# Talking to a Mostly Greasy Groove: A Minibinder Against a DUF2577 Domain Protein

Our target is a DUF2577 domain-containing protein from Bacillota, and the binder is a 67-residue minibinder. Here are the two chains.

Target sequence: MPDMVELIKSAAMGAVNDSKPMSVLFGKVVSTSPVKIFVEQKLTLNEAQLIFTNNVRDYDLEMTVEHFTEESNSHVHPYKGKKKFRVHNGLAAGDEVIMLQMQGGQKFVVLDKVVNT

Starting binder, our first template: QDLRDLSPAESRRVFREILRRFKRAEAEGRRPVLRVEAELGPGNVLRITFTVDGRRYRARFPLAPAS

Modelled complex:
């Protein structure tokens, strides 16, 4: 896959040049292995058409921790120490998401999950 | 321009309302559309500008790291 930043830049530059403007869509996650998202236009999107943000993916986060947290109390190594956390933002079947359809209509950025009340 | 930068909590509330409107429109057989302007800002934060009820908003979405 090309660099996501470059894909976003290319799509934004394309908005100046052409035809289909960018728009917001909402979708529902059908599956996650592979990811498939059903959009309200009765279209199912595959991973090749999707770009994920940190709001909708699992990723590792490293932080410097100066004081203990509750989760470290049984193993005593405090300080300066770097802690690695797994952020569990990944999609699950049934999730609703807000998406940005990029210019050209072929790529979609999955921006965030939408919490229903 | 009276552009309002949304906090994450405000963004969530605004998009929840937009989703409600989209679901209602679809139930009535219409195809709702929200057109936006997007730009990539410092730190690879995607900024999306849009208008709802005559007010301009900006929401920010960090992208996944490229490397």
């Amino acid at each position: 896959m090309p660099d996501m930043v470059e894909l976003i830049k290319s799509a934004a530059m394309g908005a100046v040049n052409d035809s289909k403007p960018m728009s917001v869509l909402f979708g529902k996650v059908v599956s996650t292995s592979p990811v498939k998202i059903f959009v309200e236009q009765k279209l199912t999107l595959n991973e090749a058409q999707l770009i994920f943000t940190n709001n909708v993916r699992d990723y590792d986060l490293e932080m410097t921790v100066e004081h203990f947290t509750e989760e470290s109390n049984s193993h005593v190594h405090p300080y300066k120490g770097k802690k690695k956390f797994r952020v569990h933002n990944g999609l699950a079947a049934g999730d609703e998401v807000i998406m940005l359809q990029m210019q050209g209509g072929q790529k979609f950025v999955v921006l965030d999950k939408v919490v229903n009340t | 321009q009276d552009l309002r930068d949304l906090s994450p909590a405000e963004s969530r509330r605004v998009f929840r309302e937009i989703l409600r409107r989209f679901k209602r429109a679809e139930a009535e057989g219409r195809r709702p559309v929200l057109r936006v302007e997007a730009e990539l800002g410092p730190g690879n934060v995607l900024r999306i500008t849009f208008t709802v009820d005559g007010r301009r908003y900006r929401a920010r979405f960090p992208l996944a790291p490229a490397s």

## The site

Look at the target's side first. Its strands offer an apolar surface: V24, F26, I98, L100, V109 and L111. M22 lies in a loop beside it. Charged residues are scattered around this surface, with E40, E96 and D112 negative, and K42 and R57 positive.

The starting binder lays its helix against this surface. Binder residues I18, L19 and F22 rest on target F26, F15 sits on I98, and K23 pairs with E96. The rest of the binder adds L34 against V24, V36 and A38 against M22, I48 and F61 around L111, and A64 beside R57.

Everything you will hear is computed: a structure prediction model scores each interface, and that score, not a laboratory assay, decides how a variant fares. Whether any of these proteins really binds is unknown.

Each variant changes the current template, and a variant that is predicted to do better becomes the next template. Pause after each edit and make your own guess.

## The helix, and first looks beyond it

We begin with two edits together: K to H at position 23, on the helix, and L to I at position 46, on strand 2. K23 forms a salt bridge with target E96, while L46 only grazes L100 and L111. In this double variant, the predicted bond with the target is weaker than in the template, which stays. The model gives no reliable placement for either new side chain. Histidine is mostly neutral at ordinary pH, so a weaker attraction to E96 is one possible reason, but the pair cannot be separated.

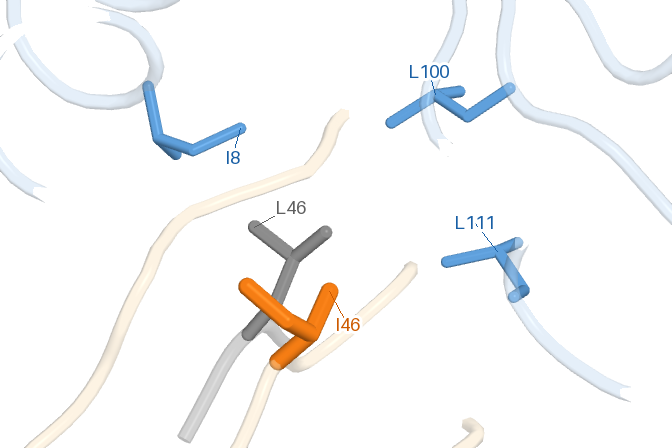
L to I at position 46, laid onto the earlier design's pose, with the old side chain gray, the new one orange and target residues I8, L100 and L111 blue. These views use one predicted model apiece and draw its polar contacts as dashes; the discussion ignores those that don't recur across predictions.

Next, R to Q at position 31, in the loop after the helix. R31 makes no lasting contact with the target. The variant is predicted to lose affinity for the target, so the template is kept. Q31 makes no lasting contact either, and elsewhere binder V36 now reaches V24 and L40 reaches V5. Those contacts do not explain the drop.

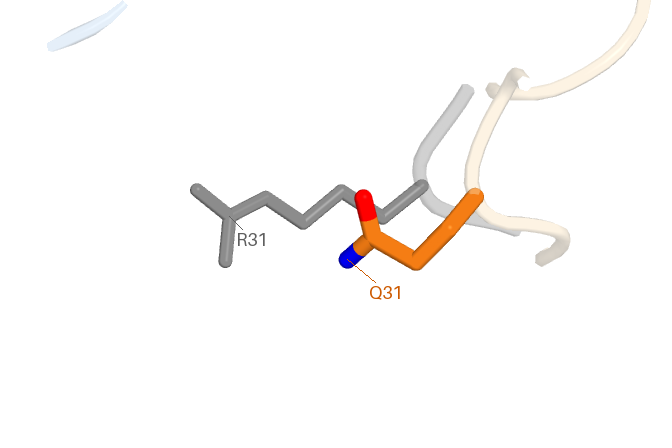
R to Q at position 31, with the old binder laid onto the new pose and no target residue close enough to be drawn.

Back on the helix, L to E at position 19. L19 lies against target F26. In our computational screen, this edit was predicted to weaken binding, and the template is unchanged. E19 still touches F26 but sits close to E96, another negative charge. The binder also shifts, bringing V36 onto L100. Repulsion between the two acids is a likely contributor.

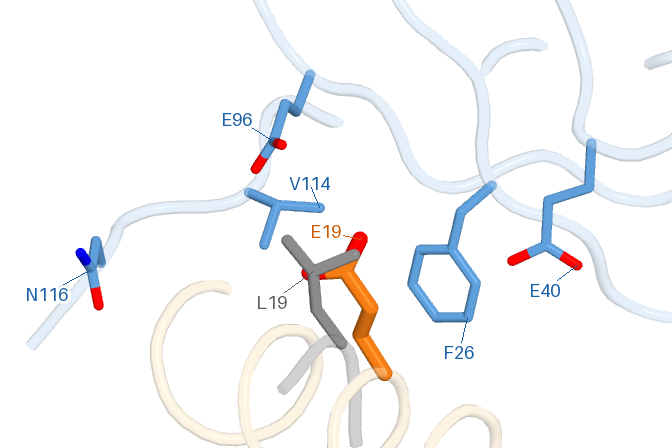
L to E at position 19, near target residues F26, E40, E96, V114 and N116.

## Strand 3 and the loops

Now F to W at position 61, on strand 3. F61 packs against target L111. In this variant, the predicted bond with the target is far weaker than in the template, which we keep. The model cannot place W61 with confidence. Tryptophan is aromatic too, but larger, so it may simply not fit the space that phenylalanine fills.

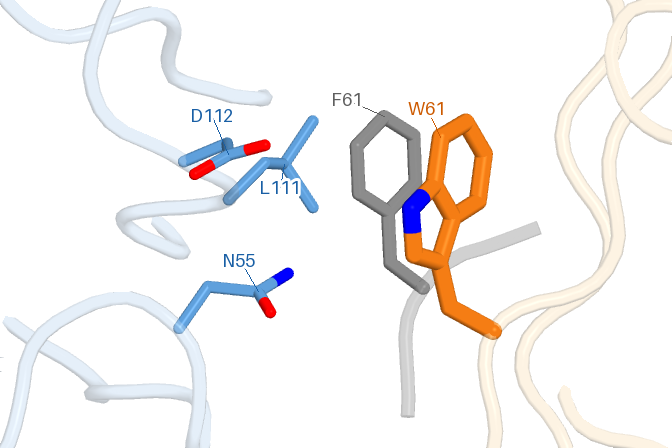
F to W at position 61, laid onto the earlier design's pose, near target residues N55, L111 and D112.

Two edits follow: L to K at position 34, in the loop before strand 1, and N to M at position 44, on strand 2. L34 covers target V24; N44 has no lasting contact. The double variant is predicted to lose affinity for the target, and the template stays. Neither new side chain is placed reliably. A charged lysine suits apolar V24 poorly, which may matter, though the methionine could share the blame.

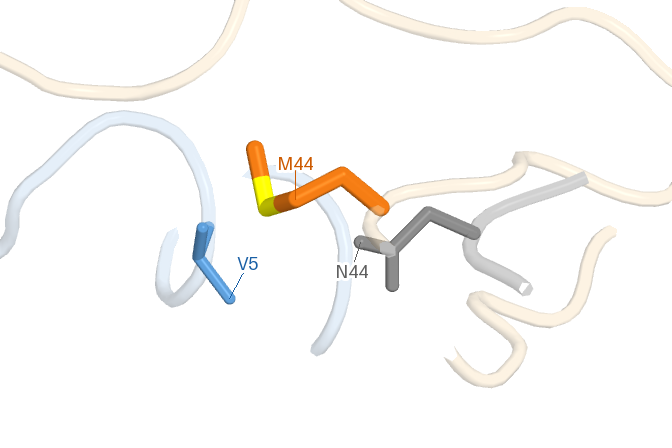
N to M at position 44, near target residue V5.

Another pair: F to Y at position 22, on the helix, and A to P at position 64, in the loop after strand 3. F22 rests on target F26, and A64 sits against R57. In our computational screen, the pair was predicted to weaken binding by a large margin, so the template holds. Neither replacement has a dependable position. Tyrosine brings a polar group to an apolar contact, and proline restricts the backbone; we cannot say which counts for more.

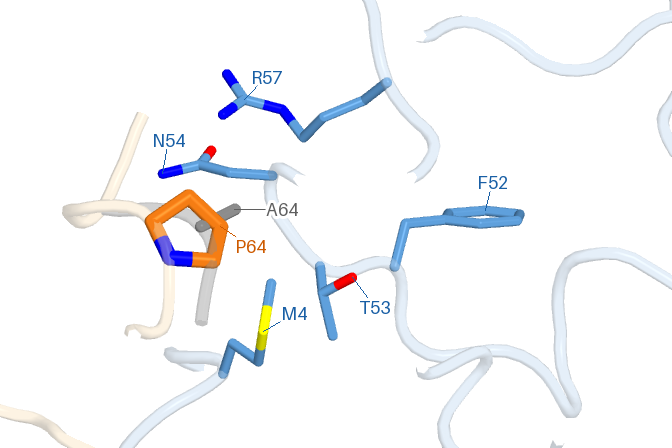
A to P at position 64, laid onto the earlier design's pose, near target residues M4, F52, T53, N54 and R57.

## Strand 1 beside M22

Here we take K to R at position 23 together with A to K at position 38, on strand 1. K23 pairs with target E96, and A38 is tucked against M22. In this double variant, the predicted bond with the target is far weaker than in the template, which remains. Neither new side chain has a trustworthy pose. Arginine keeps the positive charge, while lysine puts one beside apolar M22, so position 38 is a reasonable suspect, not a proven one.

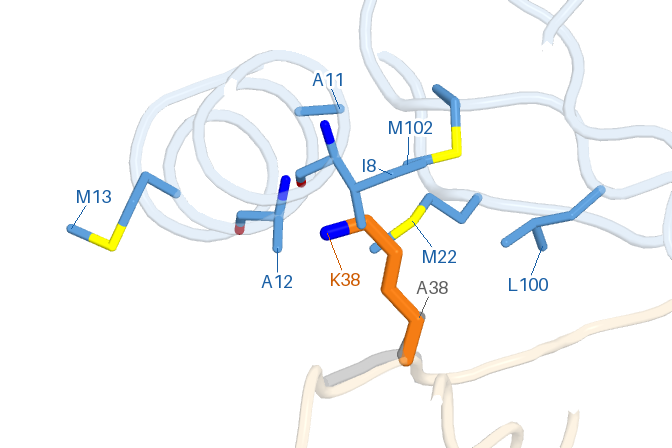
A to K at position 38, laid onto the earlier design's pose, near target residues I8, A11, A12, M13, M22, L100 and M102.

Next come L to N at position 46, on strand 2, and A to L at position 66, near the end of the chain. L46 only brushes target L100 and L111, and A66 touches nothing steadily. The double variant is predicted to lose a great deal of affinity for the target, and the template carries on. The model is unsure where both new residues go. Polar asparagine is a poor match for two leucines, which may contribute, but the effect of leucine at 66 is not isolated.

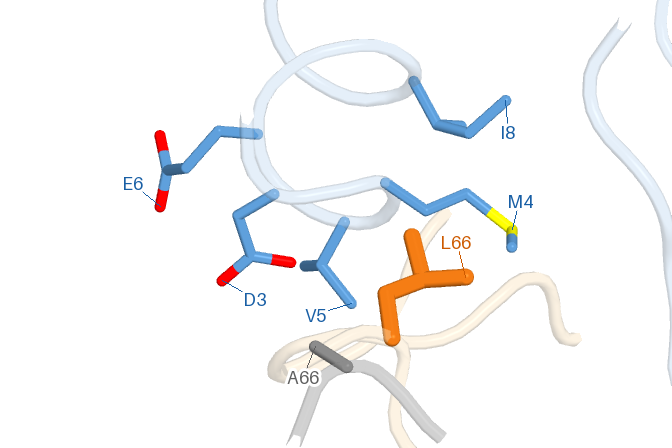
A to L at position 66, laid onto the earlier design's pose, near target residues D3, M4, V5, E6 and I8.

Staying on strand 1, we change A to F at position 38 and L to F at position 40. A38 packs against target M22; L40 has no lasting contact. In our computational screen, this pair was predicted to weaken binding severely, so the template is retained. Neither phenylalanine is placed with confidence. Added bulk, especially in place of small A38, may crowd the interface.

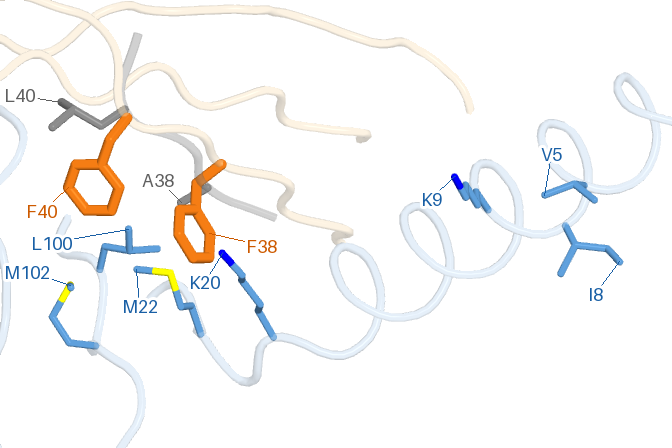
A to F at position 38 and L to F at position 40, near target residues V5, I8, K9, K20, M22, L100 and M102.

## Strand 3 again, and the loop before strand 1

We return to position 61, this time with F to H. The template's F61 packs against target L111. In this variant, the predicted bond with the target is far weaker than in the template, which stays in place. H61 has no reliable pose. Histidine is smaller and more polar than phenylalanine, so it probably makes a poorer partner for L111.

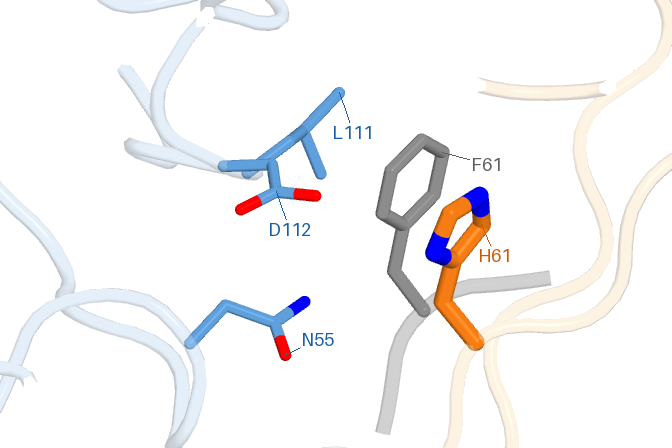
F to H at position 61, laid onto the earlier design's pose, near target residues N55, L111 and D112.

The next two edits are V to A at position 36, in the loop before strand 1, and S to Q at position 67, the last residue. V36 packs against target M22, and S67 makes no lasting contact. The double variant is predicted to gain affinity for the target, and it becomes the template. A36 now makes a backbone-to-backbone hydrogen bond with M22. Binder F61 adds contact with D112, while I48 gives up L111. Q67 still touches nothing steadily. The smaller side chain at 36 may allow a closer backbone approach, but neither edit has been tested alone.

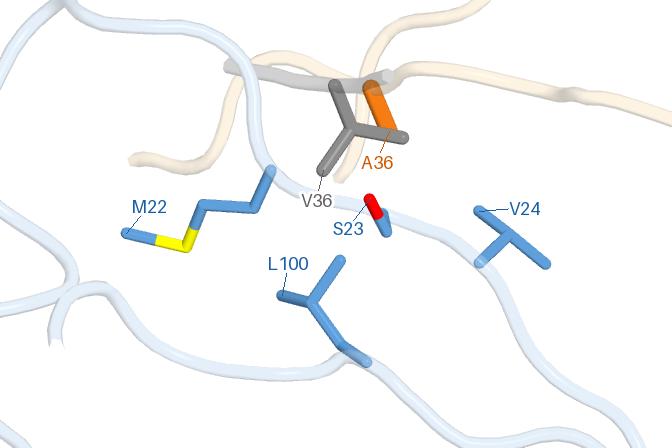
V to A at position 36, near target residues M22, S23, V24 and L100.

## The helix around F26

On this template, L to Y at position 19. L19 touches target F26, E96 and V114. In our computational screen, the edit was predicted to strengthen binding, and this variant takes over as the template. Y19 keeps all three contacts and adds a hydrogen bond to E96. Binder K23, meanwhile, loses its salt bridge with that same E96. Tyrosine is both aromatic and able to hydrogen-bond, which plausibly suits a spot between apolar residues and an acid.

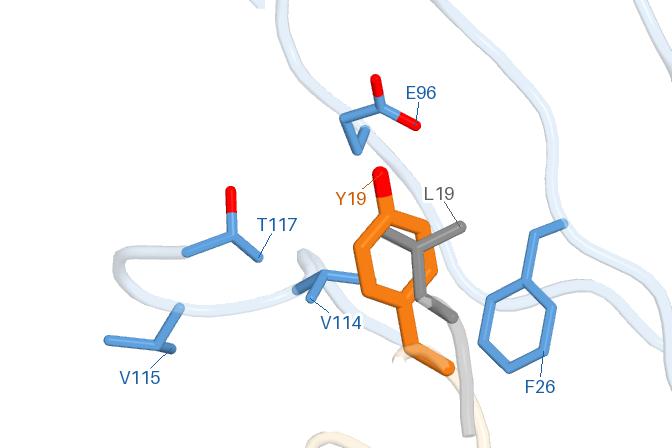
L to Y at position 19, near target residues F26, E96, V114, V115 and T117.

One turn along the helix, F to Y at position 22, now by itself. F22 packs on target F26. In this variant, the predicted bond with the target is weaker than in the template, which is kept. Y22 still packs on F26, so the contact list hardly explains the loss. The likely cost is a polar hydroxyl in a mainly apolar setting.

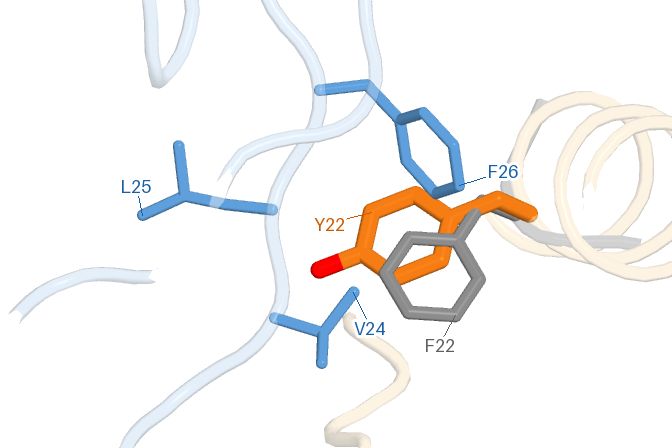
F to Y at position 22, near target residues V24, L25 and F26.

## The end of strand 3, the helix and strand 1

Now L to E at position 63, just after strand 3. L63 lightly touches target F52, T53, N54 and V109. The variant is predicted to lose a great deal of affinity for the target, and the template does not move. E63 has no steady contact. Nearby, binder P62 loses its backbone hydrogen bond and its packing with N54, and A64 leaves R57; L46 gains I8. A charged side chain is probably a poor replacement for an apolar one here.

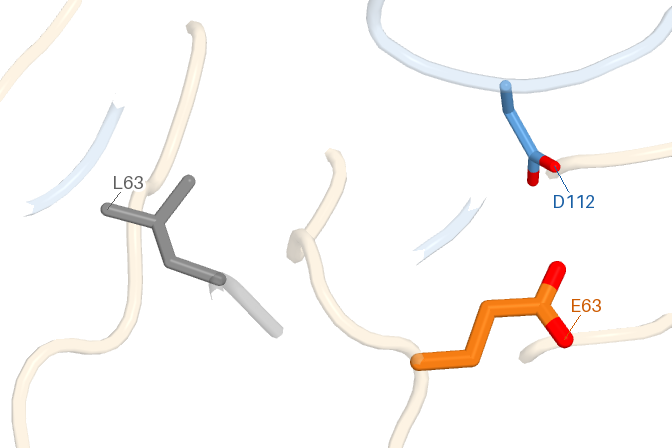
L to E at position 63, with the old binder laid onto the new pose, near target residue D112.

On the helix again, I to D at position 18 and R to A at position 20. I18 packs on target F26, whereas R20 has no steady contact. In our computational screen, the pair was predicted to weaken binding greatly, and the template survives. Neither new side chain is confidently placed. Aspartate puts a charge where an apolar residue met F26, a plausible cause, though R20 changed too.

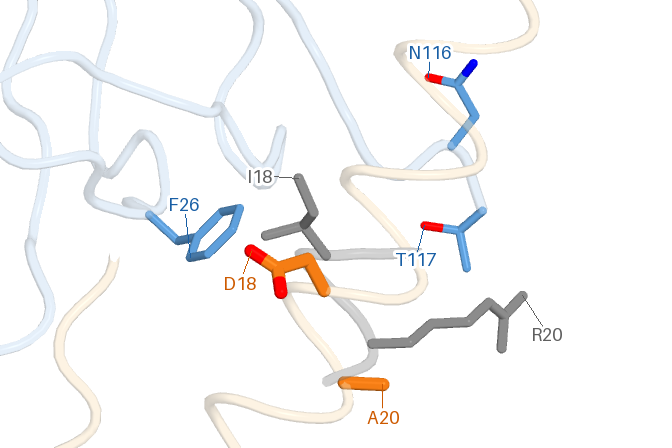
I to D at position 18 and R to A at position 20, near target residues F26, N116 and T117.

Then R to N at position 12, near the start of the helix, with A to M at position 38. R12 forms a salt bridge with target D112, and A38 packs on M22. In this double variant, the predicted bond with the target is far weaker than in the template, which remains. N12 merely skims V114. M38 reaches I8, A11, M22 and L100, and binder L40 and L63 gain K9 and I8, but P62 no longer packs on N54. More contacts do not mean a better prediction here; losing the charge pair with D112 may outweigh them.

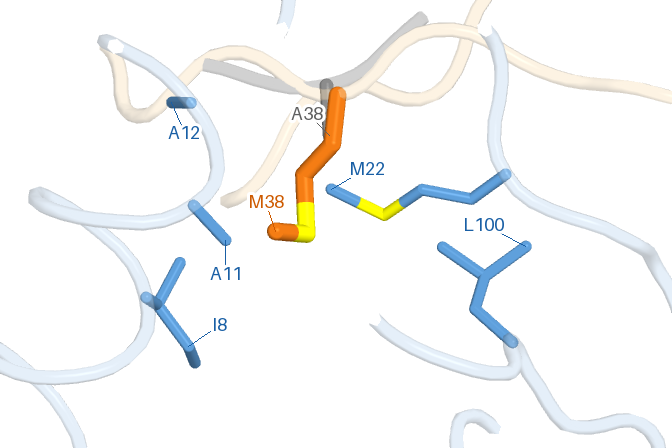
A to M at position 38, near target residues I8, A11, A12, M22 and L100.

## Strand ends and the L34 loop

Next, G to A at position 41, at the end of strand 1, and P to Q at position 62, on strand 3. G41 has no steady contact; P62 makes a backbone hydrogen bond with target N54 and packs on it. The double variant is predicted to gain affinity for the target and becomes the template. Q62 keeps both interactions with N54, and A41 still touches nothing steadily. Binder A64 adds F52, and P65 adds R57. Those additions may help, but we cannot tell which edit brings them.

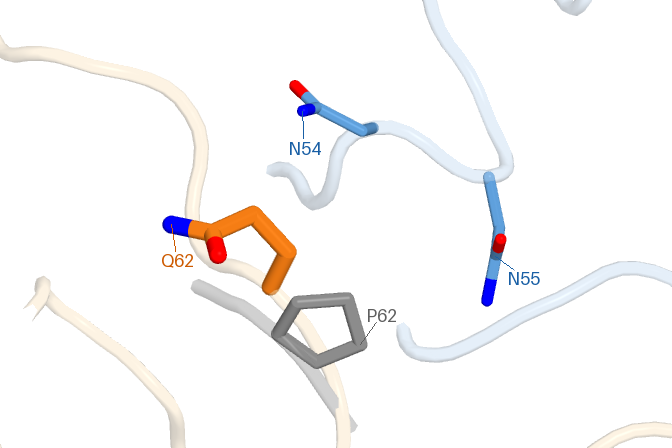
P to Q at position 62, near target residues N54 and N55.

In the loop before strand 1, L to M at position 34. L34 packs on target V24 and shares a backbone hydrogen bond with it. In our computational screen, the edit was predicted to leave binding about unchanged, so the template stays. M34 keeps both interactions. Leucine and methionine are both apolar and similar in size, which fits the result.

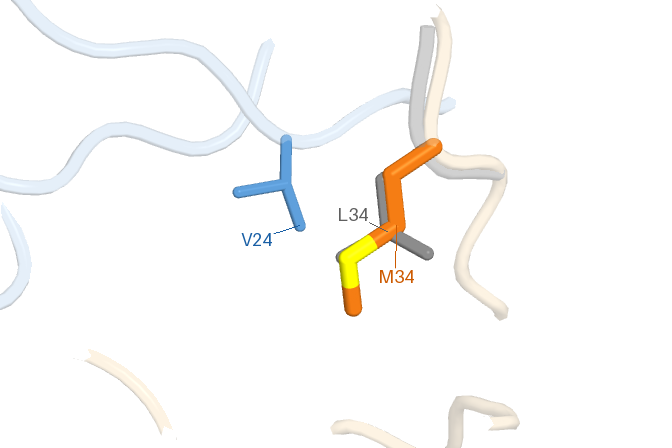
L to M at position 34, near target residue V24.

Finally, F to L at position 22 and L to W at position 34. F22 packs on target F26; L34 packs on V24 and holds its backbone hydrogen bond. In this double variant, the predicted bond with the target is far weaker than in the template. The binder shifts. L22 now meets V24, and W34 packs on V24 without the backbone bond. Binder R16 gains a salt bridge with D112, R12 meets N55 and F15 meets L111, but F15 leaves I98, I18 leaves F26 and Y19 leaves E96. Tryptophan's bulk may disturb the loop, though losing the aromatic ring at 22 could matter as well.

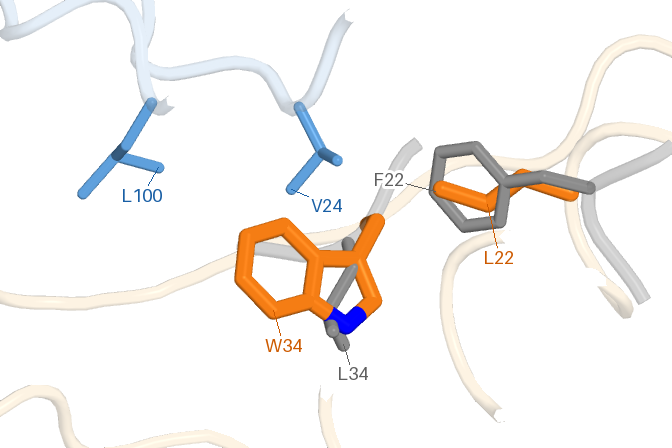
L to W at position 34 and F to L at position 22, with the old binder laid onto the new pose, near target residues V24 and L100.

## The design that remains

The overall best is the template carrying L19Y, V36A, G41A, P62Q and S67Q. It is predicted to bind far better than the starting design, with a confidently modelled interface.

Final binder: QDLRDLSPAESRRVFREIYRRFKRAEAEGRRPVLRAEAELAPGNVLRITFTVDGRRYRARFQLAPAQ

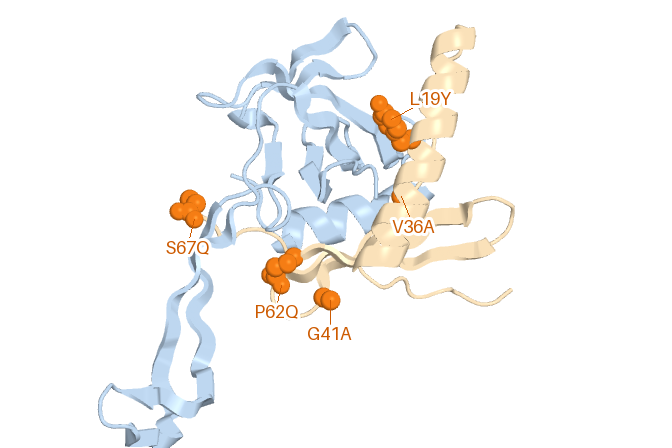
The whole final complex, with the target pale blue, the binder pale orange and the side chains that differ from the start shown as orange spheres.

## What this target wants from a binder

The predictions favor an apolar helix face over target F26 and I98. F15 and I18 supply part of it, and F22 should stay phenylalanine: tyrosine alone does worse there even though it keeps the contact. Position 19 favors tyrosine, which meets F26 and V114 and hydrogen-bonds to E96. Glutamate there does worse, probably because E96 is already negative.

On strand 3, F61 against L111 is the clearest requirement, since tryptophan and histidine each cost a great deal on their own. L63 should not become glutamate. In the loop before strand 1, position 34 wants a medium-sized apolar residue against V24: leucine and methionine score alike, while the lysine and tryptophan variants fall, each with a second edit.

Other lessons are looser. Small A38 beside M22 looks worth keeping, because every variant that replaced it dropped sharply, but always alongside another edit. The same caution applies to R12, whose salt bridge with D112 is worth preserving. Alanine at 36 and glutamine at 62 belong to improved designs whose paired edits were never separated. Backbone hydrogen bonds to M22, V24, F52 and N54 run through the final interface and seem worth protecting.

What to avoid, then, is charge on the apolar surface, another acid near E96, and bulk where the fit is already close. R31 remains a puzzle: its change to glutamine does worse, and the contacts do not say why.